A binder for this site on the bacterial N-glycosidase YbiA has to cover a hydrophobic patch of tryptophan and proline while accommodating the arginines and aspartates around it. Nonpolar surface benefits from burial, but charged groups give up water at a cost unless they find a partner.

Target sequence: MTIYFYGADEVPYGCFSNFSAHGFDLDGVWWPTSEHYFQAQKFAGTRHADAVRRARTPLRAAEVGRDTSKPLRRDWERVKDDVMRRGVAAKFRAHTDIREVLLATGDEEIVEDTTTDHYWGRGRSGNGKNMLGKILMRTRSRLRDGVQ

Starting minibinder, 70 residues: DEPAIQLIKAAPRAETAAGFIDIYEELPTDYGPALSRLHRSEPALFQRFMKAYGKEAKQYDKDEAEKLAQ

Here is the predicted structure of the unmutated complex.
């Protein structure tokens, strides 16, 4: 069976969304959502990273992070998967309740059901890379084995 | 820890989404250790804070979208 998720307010899998309000510490900094963390890392080491971190909402953080007028770190395409993995892992380590939701999915495939994102989700075609879903499944396996 | 703790305790009592976000924005940049300590020592308060944030942030986004549509 395939588990589909999209919106942060869906039950029970909304917690898989980067917009879910499951804040965490990572790298000495507190992040209100994994979306804030992910988007801020695009500008690591500059004042734009703090602007993203302090965005009022995850939607606002995403809008700031997608603003092409701000310079991305040069290695962004090389590191973005590891950035997402680190943020998702920290989020699920910090919250026992969503950790249990993730573990309860057993070995089922997890898919981000977005129409527009063929990299992080499955896209409208259904053939997207689903990298967020893959990262969630990897996090599930590491939590099951006690690996952080 | 005391200034950040007081703001974290106050935030769930805000009467409006904008009020909550204003308190949230007053938190010191390094409040993470304080919030992490509360997670361990007062998990119910921590959960109330995070729940309030999620609810009020969603309401804030709805309100902003409505303003832009007008």

The binder meets the site with helices 2 and 3. All structures and binding changes described here are computational predictions, not experimental observations. Each design is built on and compared with the running best, initially the starting sequence.

The first design combines Tyr24Leu, Ser36His and Asp61Glu. On helix 2, Tyr24 lies against target Trp30 and Pro32, and Ser36 hydrogen-bonds to target Asp25. On helix 3, Asp61 hydrogen-bonds to target Thr57 and touches Leu59. Predicted affinity is lower. No reliable bound arrangement emerges, so the loss cannot be traced to a particular contact or substitution.

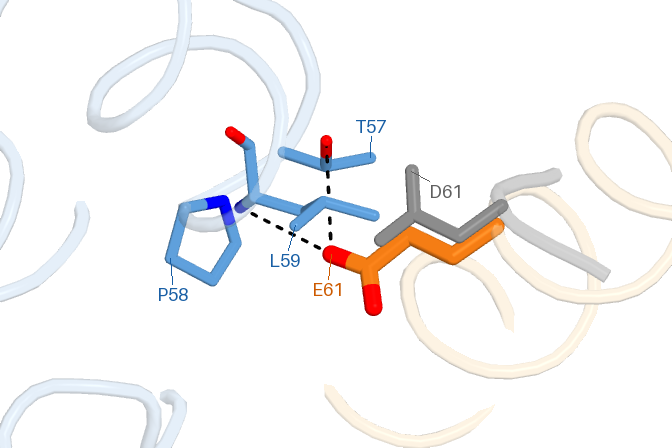
Asp61Glu beside target Thr57, Pro58 and Leu59, with the old side chain gray, the new one orange and target residues blue. Dashes in these pictures mark polar contacts in a single prediction; the text follows the consensus of the predictions, so the two can differ.

Glu25Leu changes a helix 2 residue that rests against target Arg56 and forms a salt bridge with it. Computed binding goes down. The variant's placement is uncertain, but leucine cannot pair with arginine's charge, which may account for the cost.

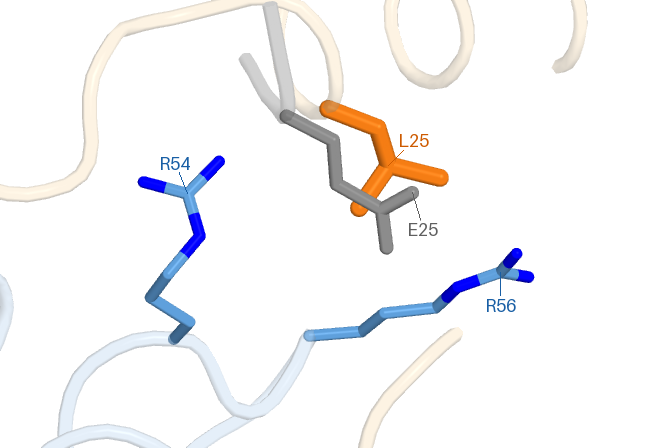
Glu25Leu, overlaid on the earlier pose, near target Arg54 and Arg56.

Glu25Trp, Pro28Val and His39Gln come together on helix 2. Glu25 pairs with target Arg56, Pro28 has no lasting contact, and His39 touches target Ala94 and hydrogen-bonds to its backbone. The design scores far above the start and becomes the running best. Trp25 lies against target Pro32, Arg53 and Arg54, Val28 reaches target Trp30, and Gln39 keeps the backbone bond. Binder Asp22 now pairs with target Arg56. Added nonpolar contact and removal of a helical proline may both help, though their effects are not separated.

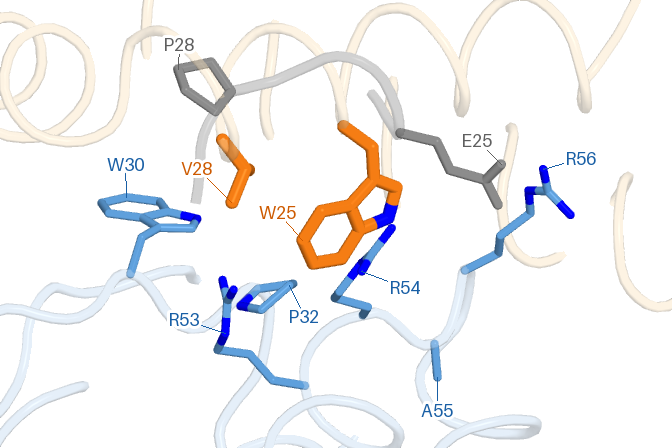
Glu25Trp and Pro28Val with target Trp30, Pro32 and Arg53 through Arg56.

Asp63Glu lengthens a helix 3 side chain that has no persistent target contact. Predicted affinity is lower. Glu63 finds no partner either, and binder Tyr53 loses touch with target Pro32, but the contacts offer no direct explanation.

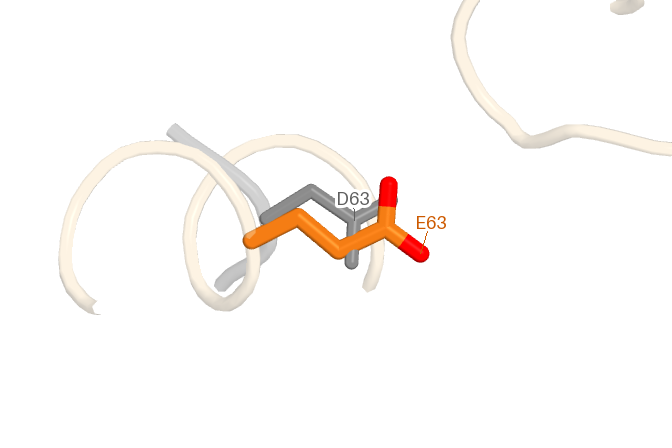
Asp63Glu, with no target residue near enough to draw.

Tyr24Phe removes the hydroxyl from a residue that hydrogen-bonds to target Trp30 and leans on Pro32. Computed binding goes up sharply, making this the running best. Phe24 stays on target Pro32, binder Trp25 shifts onto target Arg56 and bonds to the Arg54 backbone, and the backbone of binder Val28 bonds to target Arg53. A plain ring probably suits this patch because the hydroxyl costs more to strip of water than its hydrogen bond returns.

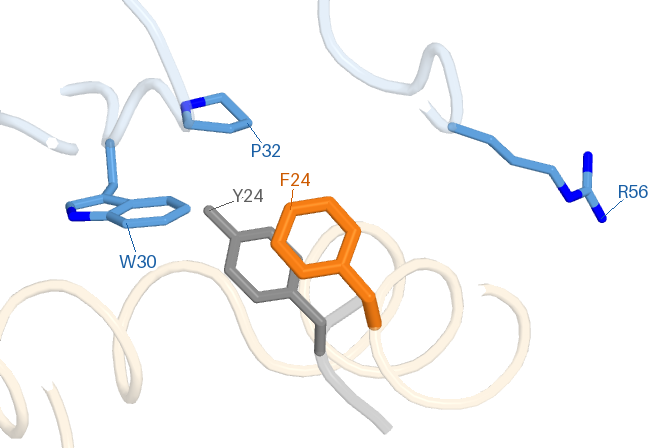
Tyr24Phe among target Trp30, Pro32 and Arg56.

Next come Trp25Glu, Phe46Met and Met50Phe. Trp25 contacts target Arg54 and Arg56. On helix 3, Phe46 touches target Trp30, and Met50 covers target Ala21, Trp30 and Pro32. Predicted affinity is about the same, and the running best stands. Glu25 pairs with target Arg56, Met46 loses steady contact, and Phe50 spans target Ala21, Gly23, Trp30 and His95. Gains and losses may cancel.

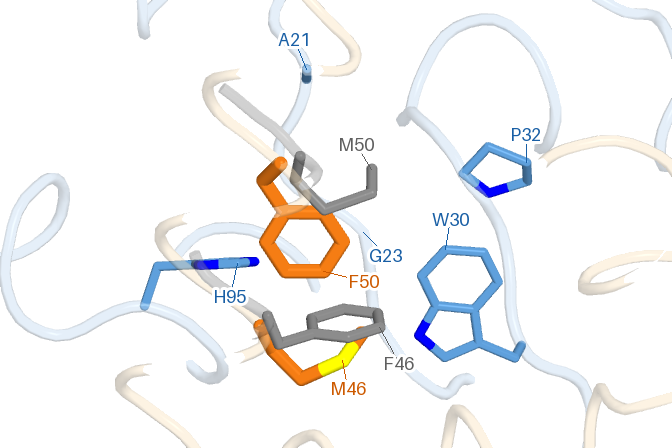
Met50Phe and Phe46Met with target Ala21, Gly23, Trp30, Pro32 and His95.

Another design joins Trp25Glu to Thr29Ser and Tyr53Asp. Trp25 contacts target Arg54 and Arg56, Thr29 also touches that Arg54, and Tyr53 on helix 3 rests on target Pro58 while bonding to the Arg56 backbone. It scores far below the running best. The binder shifts: Glu25 pairs with target Arg54, Ser29 only grazes the surface, and Asp53 has no steady partner. Losing the ring at position 53 is a plausible contributor.

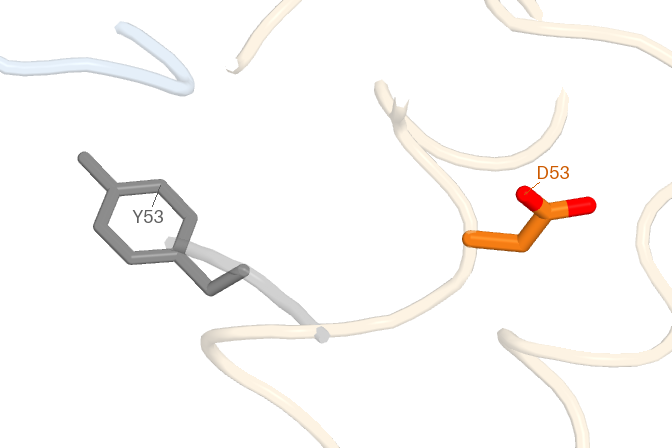
Tyr53Asp, with the old binder overlaid on the new pose and no target residue near enough to draw.

Gly32Arg, Tyr53Glu and Tyr60Gln involve both interface helices. Gly32 skims target Trp30, Tyr53 contacts target Arg56 and Pro58, and Tyr60 lies along target Arg56 and Thr57. Computed binding goes down steeply, and no dependable pose results. Removing aromatic surface or crowding the space beside the glycine could be responsible.

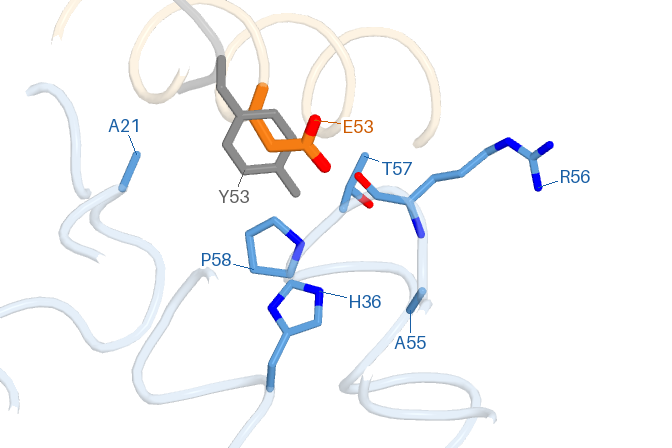
Tyr53Glu, overlaid on the earlier pose, with target Ala21, His36 and Ala55 through Pro58.

Pro12Leu is paired with Trp25Glu. Pro12, in helix 1, has no regular target contact, while Trp25 lies on target Arg56 and bonds to the Arg54 backbone. Predicted affinity is higher, and both substitutions enter the running best. Leu12 stays off the interface, Glu25 forms a salt bridge with target Arg56, and binder Tyr60 gains a hydrogen bond to that arginine. Charge pairing likely helps, though replacing the proline may also steady helix 1.

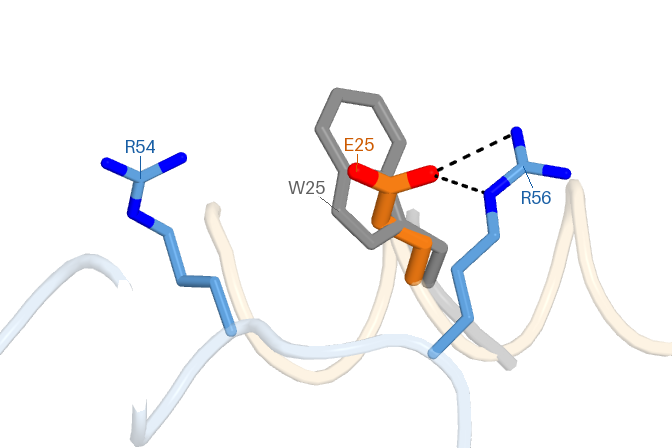
Trp25Glu beside target Arg54 and Arg56.

Glu25Val, Leu35Glu and Lys58His are tried together. Glu25 and Lys58 form salt bridges with target Arg56 and Asp9 respectively, and Leu35 sits against target Trp30. The design scores below the running best. Val25 and Glu35 keep those neighbors, but His58 has no steady contact and neither salt bridge survives. The lost pairings, or a carboxylate against the tryptophan ring, may explain the decline.

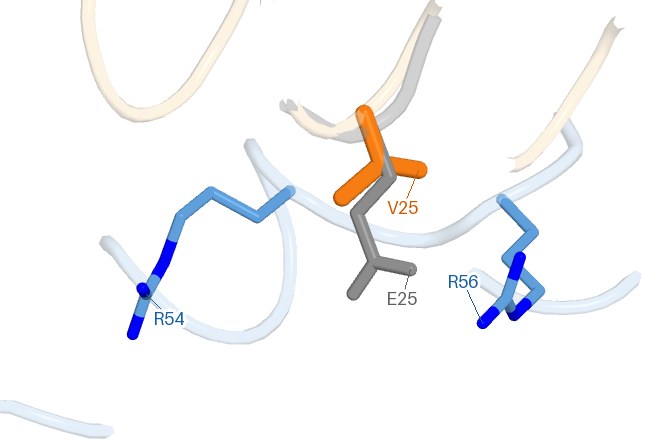
Glu25Val beside target Arg54 and Arg56.

Phe46Met, Asp63Glu and Glu64Gln all fall on helix 3, and of the old residues only Phe46 consistently touches the target, at Trp30. Computed binding is essentially unchanged, so none is kept. Met46 holds the same contact and the other two remain unengaged, suggesting that another hydrophobic side chain can serve at position 46.

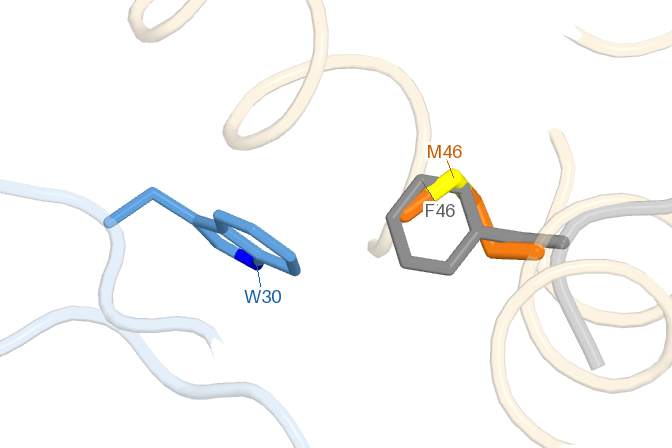
Phe46Met next to target Trp30.

Gly54Phe and Asp61Phe add rings to helix 3. Gly54 just brushes target Ala21, and Asp61 hydrogen-bonds to target Thr57 and touches Leu59. Predicted affinity is far lower. The complex cannot be modelled with confidence, but either ring might crowd the interface, and phenylalanine cannot replace the aspartate's hydrogen bond.

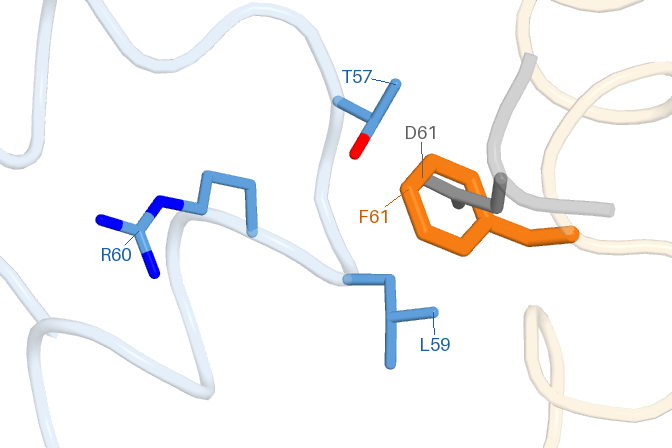
Asp61Phe with target Thr57, Leu59 and Arg60.

The next design carries Glu25Trp, Gln39Ser and Asp61Val. Glu25 pairs with target Arg56, Asp61 bonds to target Thr57, and Gln39 now hydrogen-bonds to target Trp30, His95 and the Gly23 backbone. Computed binding goes down a long way, leaving the pose unresolved. Tryptophan at position 25 is tolerated in earlier designs, so the shorter reach of Ser39 or the nonpolar Val61 may matter more.

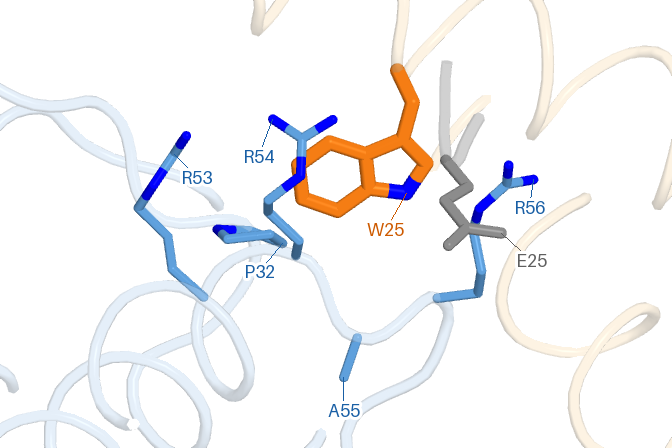
Glu25Trp with target Pro32 and Arg53 through Arg56.

Ile21Trp, Val28Met and Asp61Leu follow. Ile21 on helix 2 flanks target Arg56, Val28 lies against target Arg53 and bonds to it through its own backbone, and Asp61 contacts target Thr57 and Leu59. This design scores far below the running best. It has no trustworthy pose, though extra bulk on helix 2 and loss of the polar group at position 61 are both possible causes.

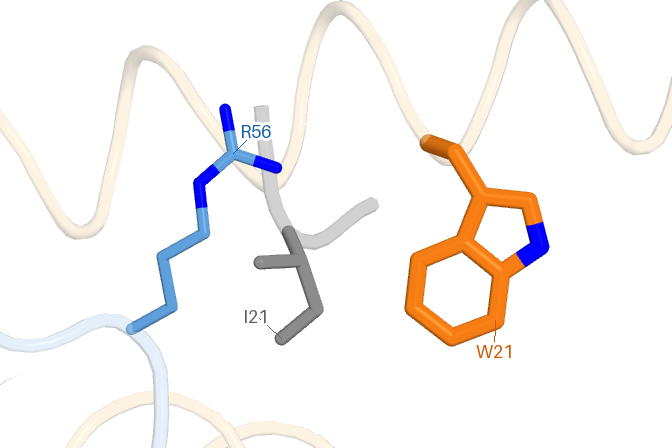
Ile21Trp, overlaid on the earlier pose, near target Arg56.

Pro3Glu, Gln47Lys and Tyr53Trp span helices 1 and 3. Pro3 has no steady contact, Gln47 scarcely reaches target Asp97, and Tyr53 engages target Pro58 and the Arg56 backbone. The design scores level with the running best and is not carried forward. Glu3 remains unengaged, and Lys47 pairs with target Asp97. Trp53 keeps the tyrosine's contacts and adds target Ala21, Pro32, Thr33, His36 and Thr57, while binder Val28 no longer nestles against target Arg53. Broader contact does not necessarily raise predicted affinity.

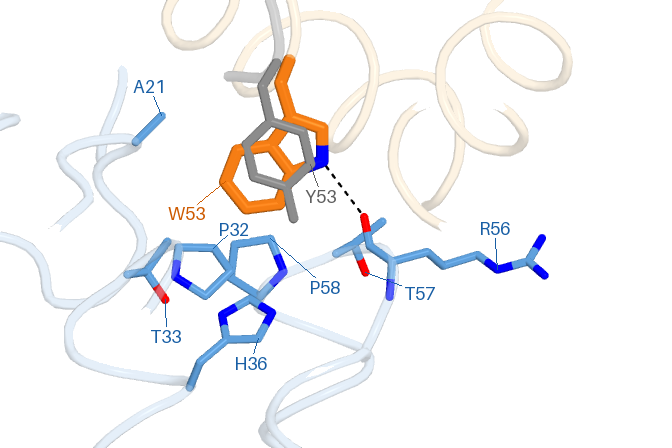
Tyr53Trp with target Ala21, Pro32, Thr33, His36 and Arg56 through Pro58.

Tyr53Asp, on its own, replaces the residue that rests on target Pro58 and bonds to the Arg56 backbone. Predicted affinity is much lower. The binder shifts, and Asp53 forms a salt bridge with target Arg56 while binder Asp22 and Glu25 lose theirs. Since tryptophan is tolerated here and every design with an acid fares poorly, a large ring probably helps seat the binder.

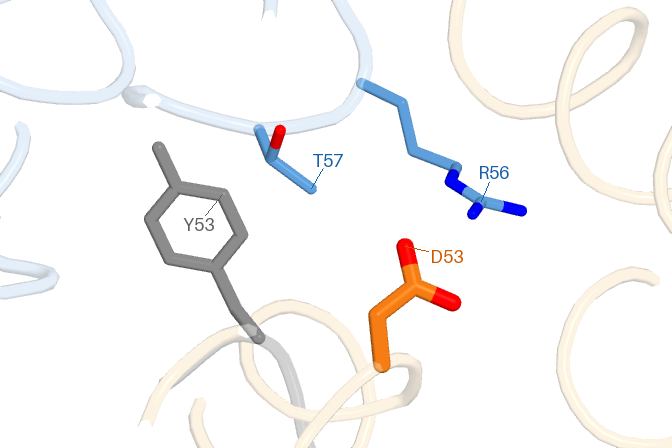
Tyr53Asp near target Arg56 and Thr57, with the old binder overlaid on the new pose.

Arg40Asn changes a helix 2 residue that forms a salt bridge with target Asp25. Computed binding holds about steady, and the running best is retained. Asn40 has no lasting contact, so the bridge seems to add little, perhaps because water competes for it.

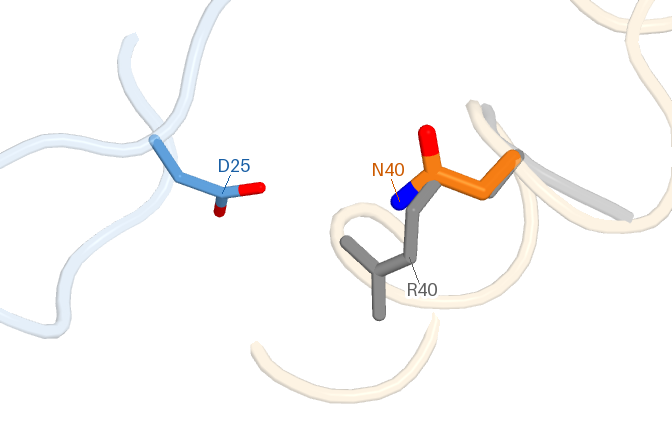
Arg40Asn near target Asp25.

The best design overall carries Pro12Leu, Tyr24Phe, Pro28Val and His39Gln, with position 25 back at its starting glutamate. Its predicted affinity is far higher than the start's, and its interface is modelled with confidence.

Final sequence: DEPAIQLIKAALRAETAAGFIDIFEELVTDYGPALSRLQRSEPALFQRFMKAYGKEAKQYDKDEAEKLAQ

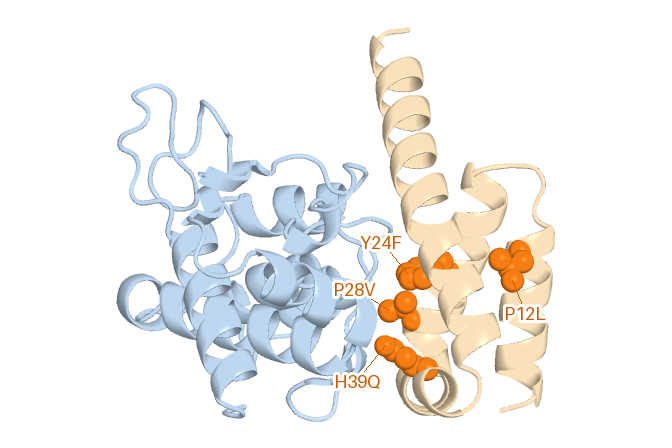
The final complex, with the target pale blue, the binder pale orange and side chains that differ from the start shown as orange spheres.

The predictions favor a nonpolar cover over target Trp30 and Pro32, supplied by binder Phe24, Leu35, Phe46 and Met50. The preference for phenylalanine over tyrosine at position 24 is the one gain isolated to a single substitution. They also favor a large aromatic residue at binder position 53, beside target Pro58, and glutamate at 25 to pair with target Arg56, which binder Ile21, Asp22 and Tyr60 surround. Binder Val28 against target Arg53, Gln39 bonding near target Trp30, and Asp61 bonding to target Thr57 look worth keeping, although that evidence comes from combined substitutions.

The predictions argue against an acid at binder position 53 and an aliphatic residue at 25, and every design that replaces Asp61 scores below its parent. Outlying salt bridges from positions 40 and 47 appear to add little to computed binding.